Side-chain substitutions in a minibinder for FlgE

The target is the flagellar biosynthesis protein FlgE from a Gammaproteobacteria bacterium, possibly just one domain of it.

Target sequence: MSEISAMNSALSGIRKGYSGMRKNAQDLASMNVKDSGSSTEDMARSIVELKANVLQVKASARVMKAIDETVGSLFDEKT

Starting minibinder: MSKREKYVKKMFKVLEGFEEELDKLVEIIKSAVENAEPKYPDHLRKMFDILDELEELKNEYDELLEKLKKKLKKAKKKKKK

Structure prediction before any mutation:
């Protein structure tokens, strides 16, 4: 919609992606302790979710970079 | 005063805080890898790959932060010195 709305969505995506990455890392750290009940399927799921959250943060960073380049161009042309 | 200047400042502040949290996240993952016995070598390789991606992501955010810092100083009036 607007550049401000897109930037707010990107910041929200970073916060959500980071929160998920932190949860995934904590889960992986506890699974590496010798607890029964943890399985390779549980570890694989946590790794897949960690990767997906990293991609979410990367995508949000690319959106922010694109908006920053657009805002910079607007300053040069409109002032 | 400008809404664009306030927005850029808010963005810089959020990204600065995220960089600190990313360092903490990297340390948690490194600890999990170091404490893991080599029972799951394929999973460990993927965790190392993710650590590499997080370091590259940190570098991208550092560069973006520096660019935003310079833009904020130029867009907002400078202190005289």
């Amino acid at each position: 919609m607007s550049e401000i709305s897109a930037m707010n969505s990107a910041l929200s995506g970073i916060r959500k992606g980071y929160s998920g990455m932190r949860k995934n890392a904590q889960d992986l750290a506890s699974m590496n302790v010798k607890d029964s009940g943890s399985s390779t399927e549980d570890m694989a799921r946590s790794i897949v979710e960690l990767k997906a959250n990293v991609l979410q943060v990367k995508a949000s960073a690319r959106v922010m970079k694109a908006i920053d380049e657009t805002v910079g161009s607007l300053f040069d042309e409109k002032t | 005063m400008s809404k664009r200047e306030k927005y850029v400042k808010k963005m810089f502040k959020v990204l600065e805080g995220f960089e600190e949290e990313l360092d903490k996240l990297v340390e948690i993952i490194k600890s999990a890898v170091e404490n893991a016995e080599p029972k799951y070598p394929d999973h460990l390789r993927k965790m190392f790959d993710i650590l590499d991606e997080l370091e590259e992501l940190k570098n991208e955010y550092d560069e973006l932060l520096e660019k935003l810092k310079k833009k904020l100083k130029k867009a907002k009036k400078k202190k005289k010195k």

All the structures and effects described here are model predictions, and none has been tested in the lab.

Step 1 is K67R, in the binder's second helix, and predicted binding moves upward. The starting design cannot be placed reliably on the target, so the lysine has no contacts to compare. With arginine, the binder settles into a pose where R67 forms salt bridges with target D68 and E69 and rests against the latter. The charge is unchanged, so the gain plausibly comes from arginine's longer reach and broad guanidinium group, which suits neighboring carboxylates. This design becomes the template, the best so far, on which new substitutions are made.

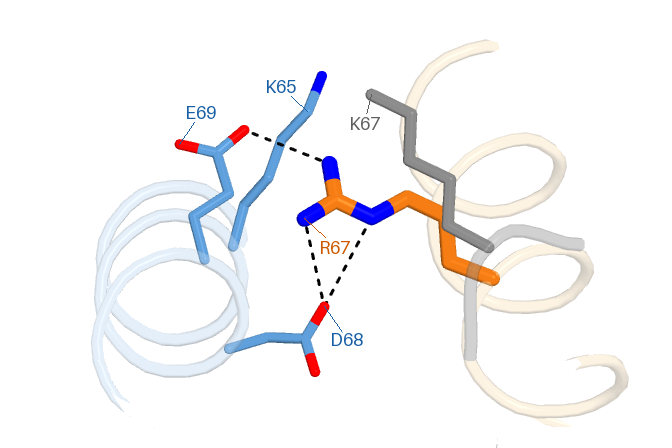
K67R beside target K65, D68 and E69, with the old side chain in gray, the new one in orange and target residues in blue. Here and below, any dashes link polar atoms that lie close in one sampled model; a bond that most other predictions lack is treated as absent in the text.

In step 2, introduce L22Y+L54F and what you get is a decline in predicted binding. In the template, binder L22 on the first helix grazes target Y18 and M21, while binder L54 on the second grazes target M21 and V54. With aromatic rings at both positions, there is no longer a dependable pose. The rings may be too bulky for the space around target M21, though neither can be blamed alone. The leucines stay.

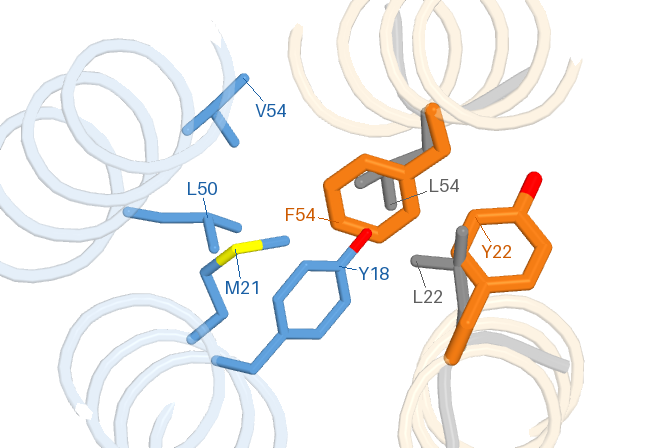
L22Y+L54F with target Y18, M21, L50 and V54.

With H43L+Y61W, step 3, the binder is predicted to be on par with the template. Leucine at binder position 43 lies against target M43, A44 and I47, just as histidine does. Tryptophan at 61 keeps the tyrosine's packing with target I14 and A61 but drops its hydrogen bond to the backbone of target V57. Elsewhere, binder V8, I29 and A32 pick up target F75, L50 and L28, respectively. These changes bring no net advantage, and the pair is not kept.

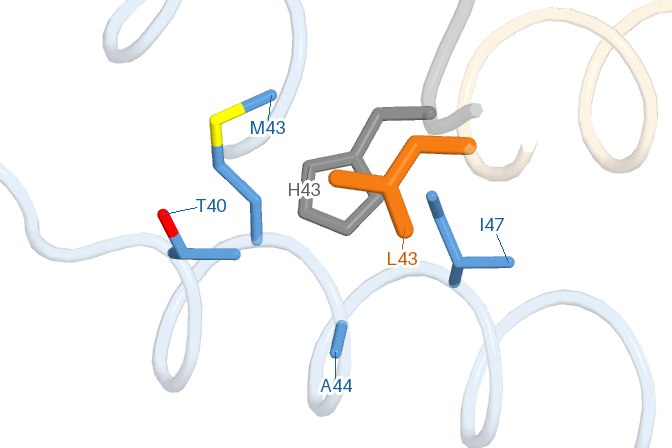
H43L with target T40, M43, A44 and I47.

Step 4 is I50V, and the direction for modelled binding is downward. Binder I50, on the second helix, sits against target L50. Valine is also branched and hydrophobic and is only one carbon smaller, yet the pose becomes uncertain. Because this substitution comes alone, it suggests that the position needs isoleucine's reach to meet the target's nonpolar surface. The template keeps I50.

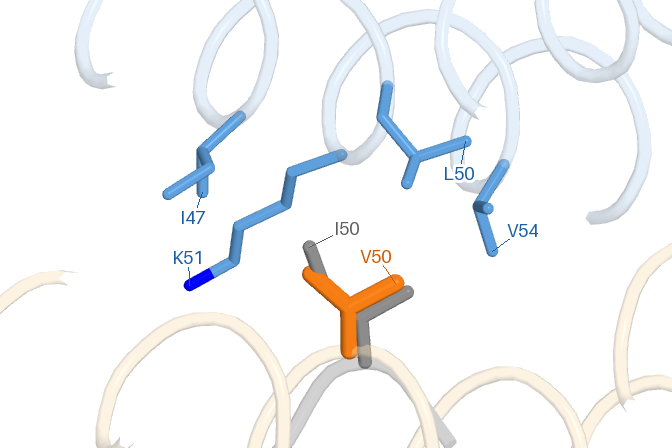
I50V with target I47, L50, K51 and V54.

Make F18Y+I50Y in step 5 and the result is weaker predicted binding. Binder F18 nestles among target I14, Y18, M21 and V57, and binder I50 meets target L50. The variant finds no convincing placement. Burying a hydroxyl at position 18 could be costly, and a tyrosine at 50 could simply be too large, but the pair does not separate these explanations. Both are discarded.

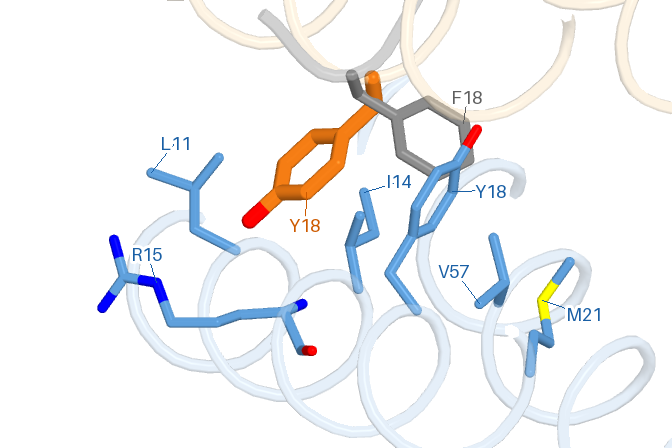
F18Y with target L11, I14, R15, Y18, M21 and V57.

With M11G+E53D, step 6, the binder is expected to be looser than the template. Binder M11 packs against target M7 and M64, and binder E53 lies along target K51 and forms a salt bridge with it. After the change, the binder has no well-defined position on the target. Glycine removes a hydrophobic side chain and tends to destabilize a helix, while aspartate keeps the charge but shortens its reach. Either could contribute, and the template is unchanged.

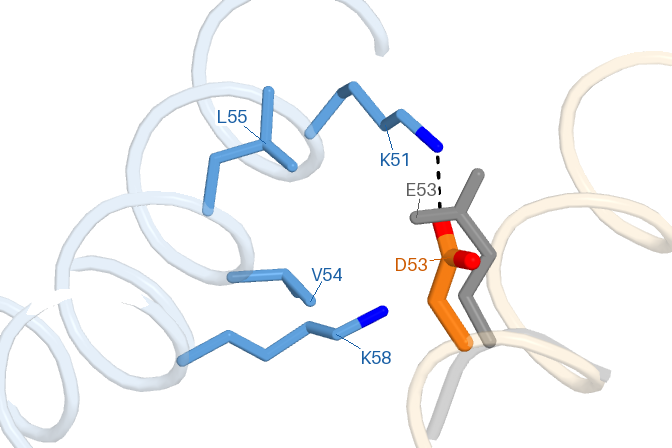
E53D with target K51, V54, L55 and K58.

Step 7 is E60L+Y61L, and computed binding goes up. Binder position 60 trades a salt bridge with target R62 for packing against target A61. At binder position 61, the tyrosine's packing with target I14 and A61 and its hydrogen bond to the target V57 backbone give way to a light touch on that alanine. Binder L25 gains target R22 and binder I50 gains target K51, while binder I28 and Y40 lose target Q26 and M43, respectively. One reading is that leucine covers the small nonpolar alanine better than glutamate can, though removing the tyrosine may also let the helices settle. Both substitutions enter the template.

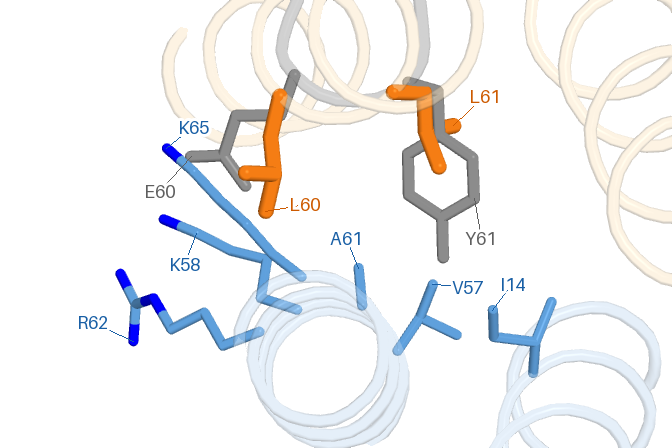
E60L+Y61L with target I14, V57, K58, A61, R62 and K65.

Bring in L25M+L68D at step 8 and you get a drop in predicted binding. The binder adopts a different pose. Its L25 packs against target Y18, M21 and R22, whereas M25 only brushes target L28. Binder position 68 moves from a glancing contact with target D68 to one with target I4. An aspartate placed near target D68 would be repelled, which might explain the rearrangement, although this pair alone cannot establish that. Neither substitution is carried forward.

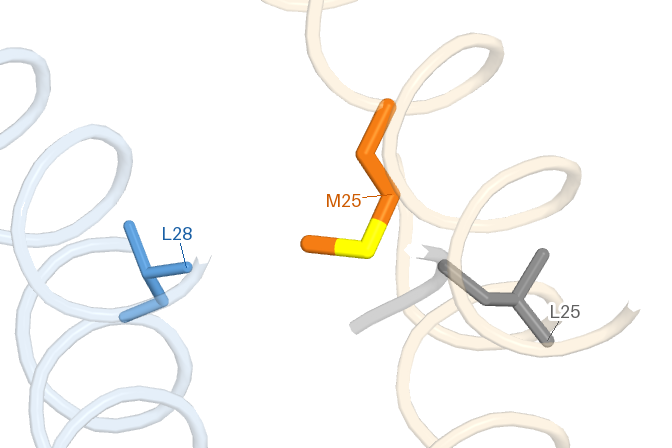
L25M with target L28, the old binder overlaid on the new pose.

With L22Q+E63R, step 9, the modelled binder holds less tightly than the template. Binder Q22 actually packs against target Y18, which the leucine only skims. Binder E63, however, forms a salt bridge with target K65, and R63 finds no lasting partner. Binder M11 and Y40 gain target F75 and M43, respectively, and binder L64 loses target D68. Reversing a charge opposite a lysine is a likely cost, though a polar residue at 22 may matter too. The template stands.

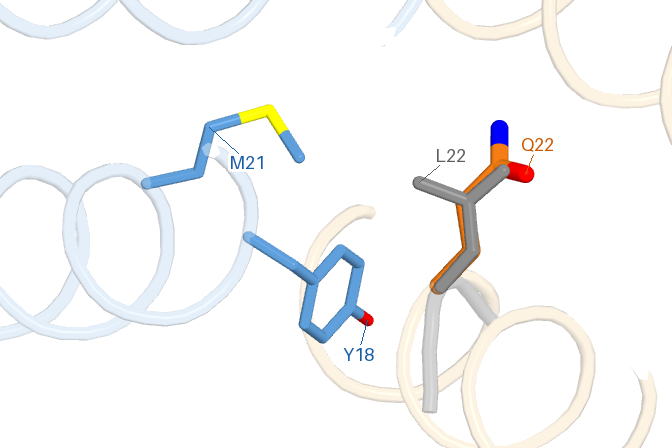
L22Q with target Y18 and M21.

Step 10 is L25M+K78R, and predicted binding stays about level. This time binder M25 keeps the leucine's contacts with target Y18, M21 and R22, which points toward L68D as the trouble in step 8. Near the binder's C terminus, position 78 swaps a faint contact with target D76 for one with target E77. Binder N35, Y40 and L60 gain packing with target N32, M43 and R62, respectively, while binder L64 loses target D68. The pair is tolerated but not adopted.

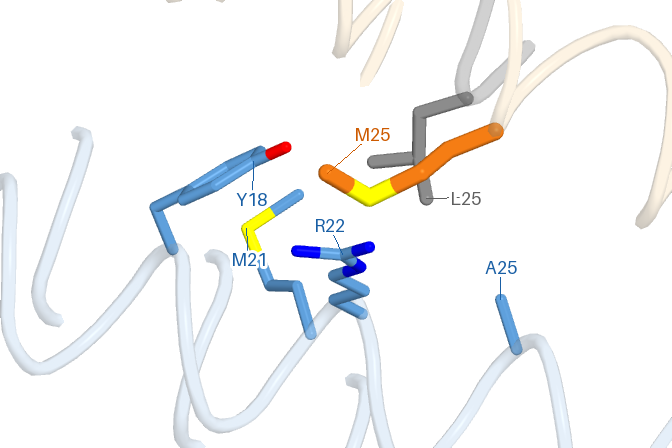
L25M with target Y18, M21, R22 and A25.

Introduce K46R in step 11 and you get no real shift in computed binding. Lysine and arginine at this second-helix position both lean on target I47, presumably through their aliphatic stems. Binder N35 gains target N32, and binder Y7 loses target I4. Unlike the same exchange in step 1, this arginine finds no acidic partner, which may be why it adds nothing. K46 stays in the template.

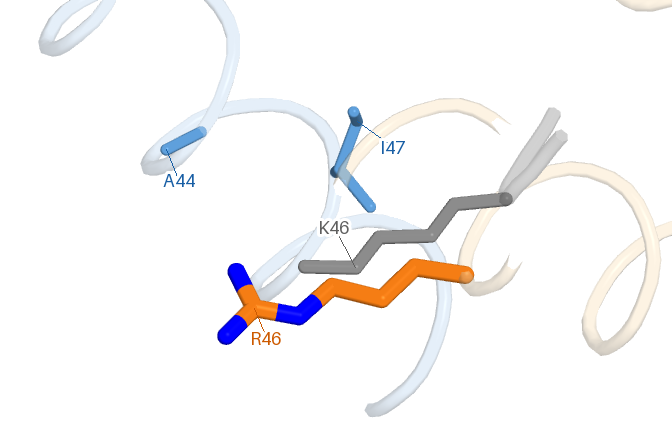
K46R with target A44 and I47.

With N35R+L68F, step 12, the binder is predicted to be tighter than the template. At the end of the first helix, binder R35 packs against target N32, which the asparagine hardly reaches. Binder F68 keeps a light contact with target D68 and adds one with target M7. Along the first helix, binder M11 gains target L11 and binder L22 closes in on target Y18. That tyrosine now hydrogen bonds to the backbone of binder F18 instead of to binder E21, and binder L64 loses target D68. Larger side chains near opposite ends of the interface may seat the whole binder better. The credit belongs to the pair, and both join the template.

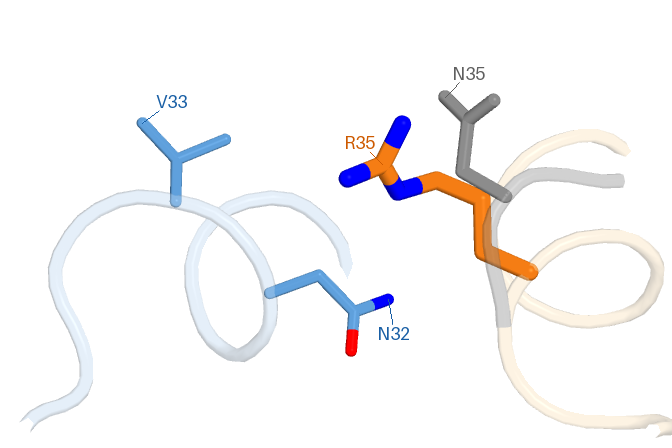
N35R with target N32 and V33.

Step 13 is A36L+L54M, and the direction for predicted binding is upward. In the loop between the binder's helices, A36 only just reaches target M43, while L36 packs against it. Binder M54 rests on target V54, as the leucine does in the template, and binder R35 gains a hydrogen bond to the backbone of target M31. Filling the gap beside target M43 is the most visible explanation, but flexible methionine may also fit better at 54. Both are carried forward.

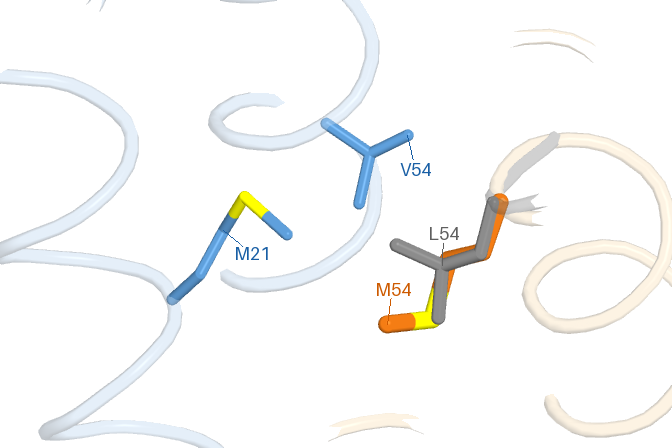
L54M with target M21 and V54.

Put in S2T+R4E at step 14 and modelled binding comes out much the same. Binder position 2 makes no persistent contact as either serine or threonine. Binder R4 lies against target L74, whereas E4 lies against target F75 and sits near the like charge of target E77. Binder R35 also loses its hydrogen bond to the target M31 backbone. These apparent penalties have little effect, perhaps because they fall at the edges of the interface. The template is retained.

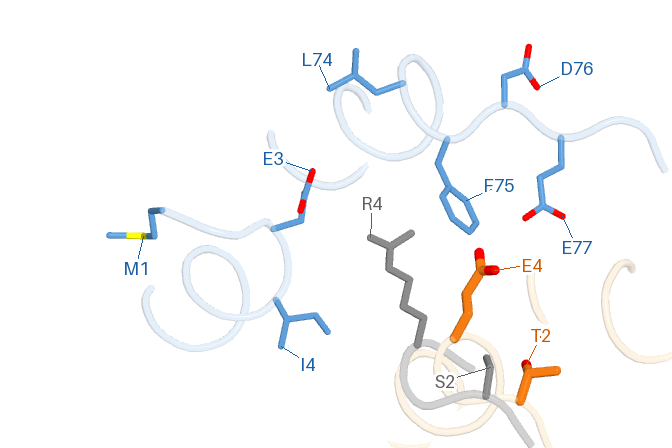
S2T+R4E with target M1, E3, I4, L74, F75, D76 and E77.

With L60D+L72V, step 15, the binder is predicted to be far looser than the template. Binder L60 now spreads across target K58, A61 and R62, and aspartate gives up that packing for a salt bridge with the arginine. Binder position 72 has no stable target contact before or after, so suspicion falls mainly on L60D, although valine could weaken the helix. Together with step 7, this suggests that nonpolar coverage is worth more at position 60 than a charge pair. Both leucines remain.

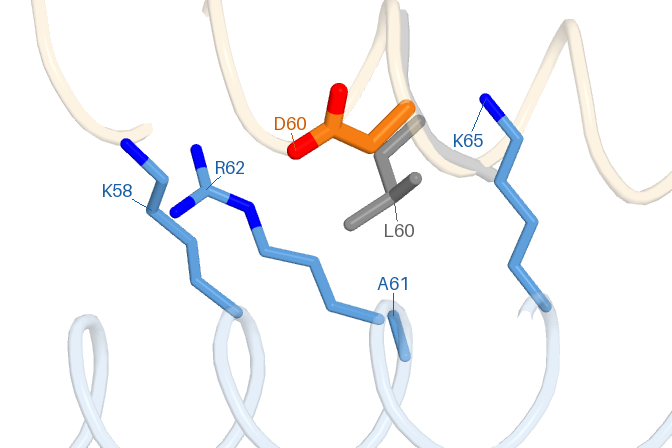
L60D with target K58, A61, R62 and K65.

Step 16 is E63D+R67E, and computed binding heads downward. Binder E63 packs along target K65 and forms a salt bridge with it, while the shorter D63 scarcely reaches it. Binder R67 pairs with target D68 and E69, whereas E67 loses those bridges and puts a negative charge near target D68. Binder Y40 also loses target T40. Each substitution appears to spoil a charge match, and neither is kept.

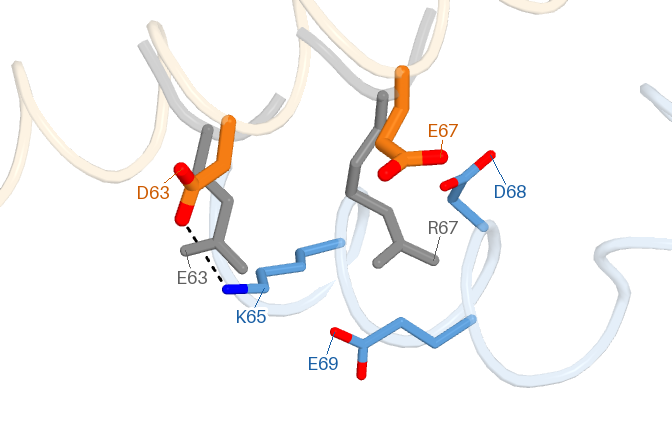
E63D+R67E with target K65, D68 and E69.

The best design overall is the template from step 13, carrying N35R+A36L+L54M+E60L+Y61L+K67R+L68F. It is predicted to bind far better than the starting design, and its interface is modelled with confidence.

Final sequence: MSKREKYVKKMFKVLEGFEEELDKLVEIIKSAVERLEPKYPDHLRKMFDILDEMEELKNLLDELLERFKKKLKKAKKKKKK

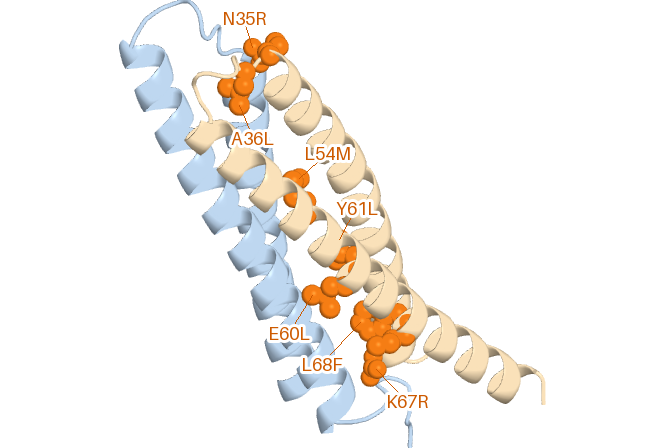
The whole final complex, with the target in pale blue, the binder in pale orange and side chains that differ from the start as orange spheres.

For this target, the predictions favor a long, mostly hydrophobic face built from both binder helices. On the first, binder M11 covers target L11 and M64, an aromatic F18 sits among target L11, I14, R15 and Y18, and leucine or methionine at 25 meets target Y18, M21 and R22. On the second, isoleucine at 50 fits target I47, L50 and K51, methionine at 54 meets target V54, and leucine at 60 covers target K58, A61 and R62. Around the binder's turn, the favored design has arginine at 35 reaching the target backbone and leucine at 36 against target M43. It also has leucine at 61, and phenylalanine at 68 against target M7. Most of these preferences come from paired substitutions, so their individual weights are uncertain.

The predictions also favor long, complementary charged side chains farther along the second helix: glutamate at 63 for target K65 and, most clearly, arginine at 67 for target D68 and E69. The changes tried at binder positions 2, 4, 43, 46 and 78 make little difference. Valine at 50 is disfavored on its own. The other things to avoid, each seen as part of a pair, are aspartate at 60 or 68, shortened acids at 53 or 63, reversed charges at 63 or 67, glycine at 11, glutamine at 22, tyrosine at 18, 22 or 50, and phenylalanine at 54.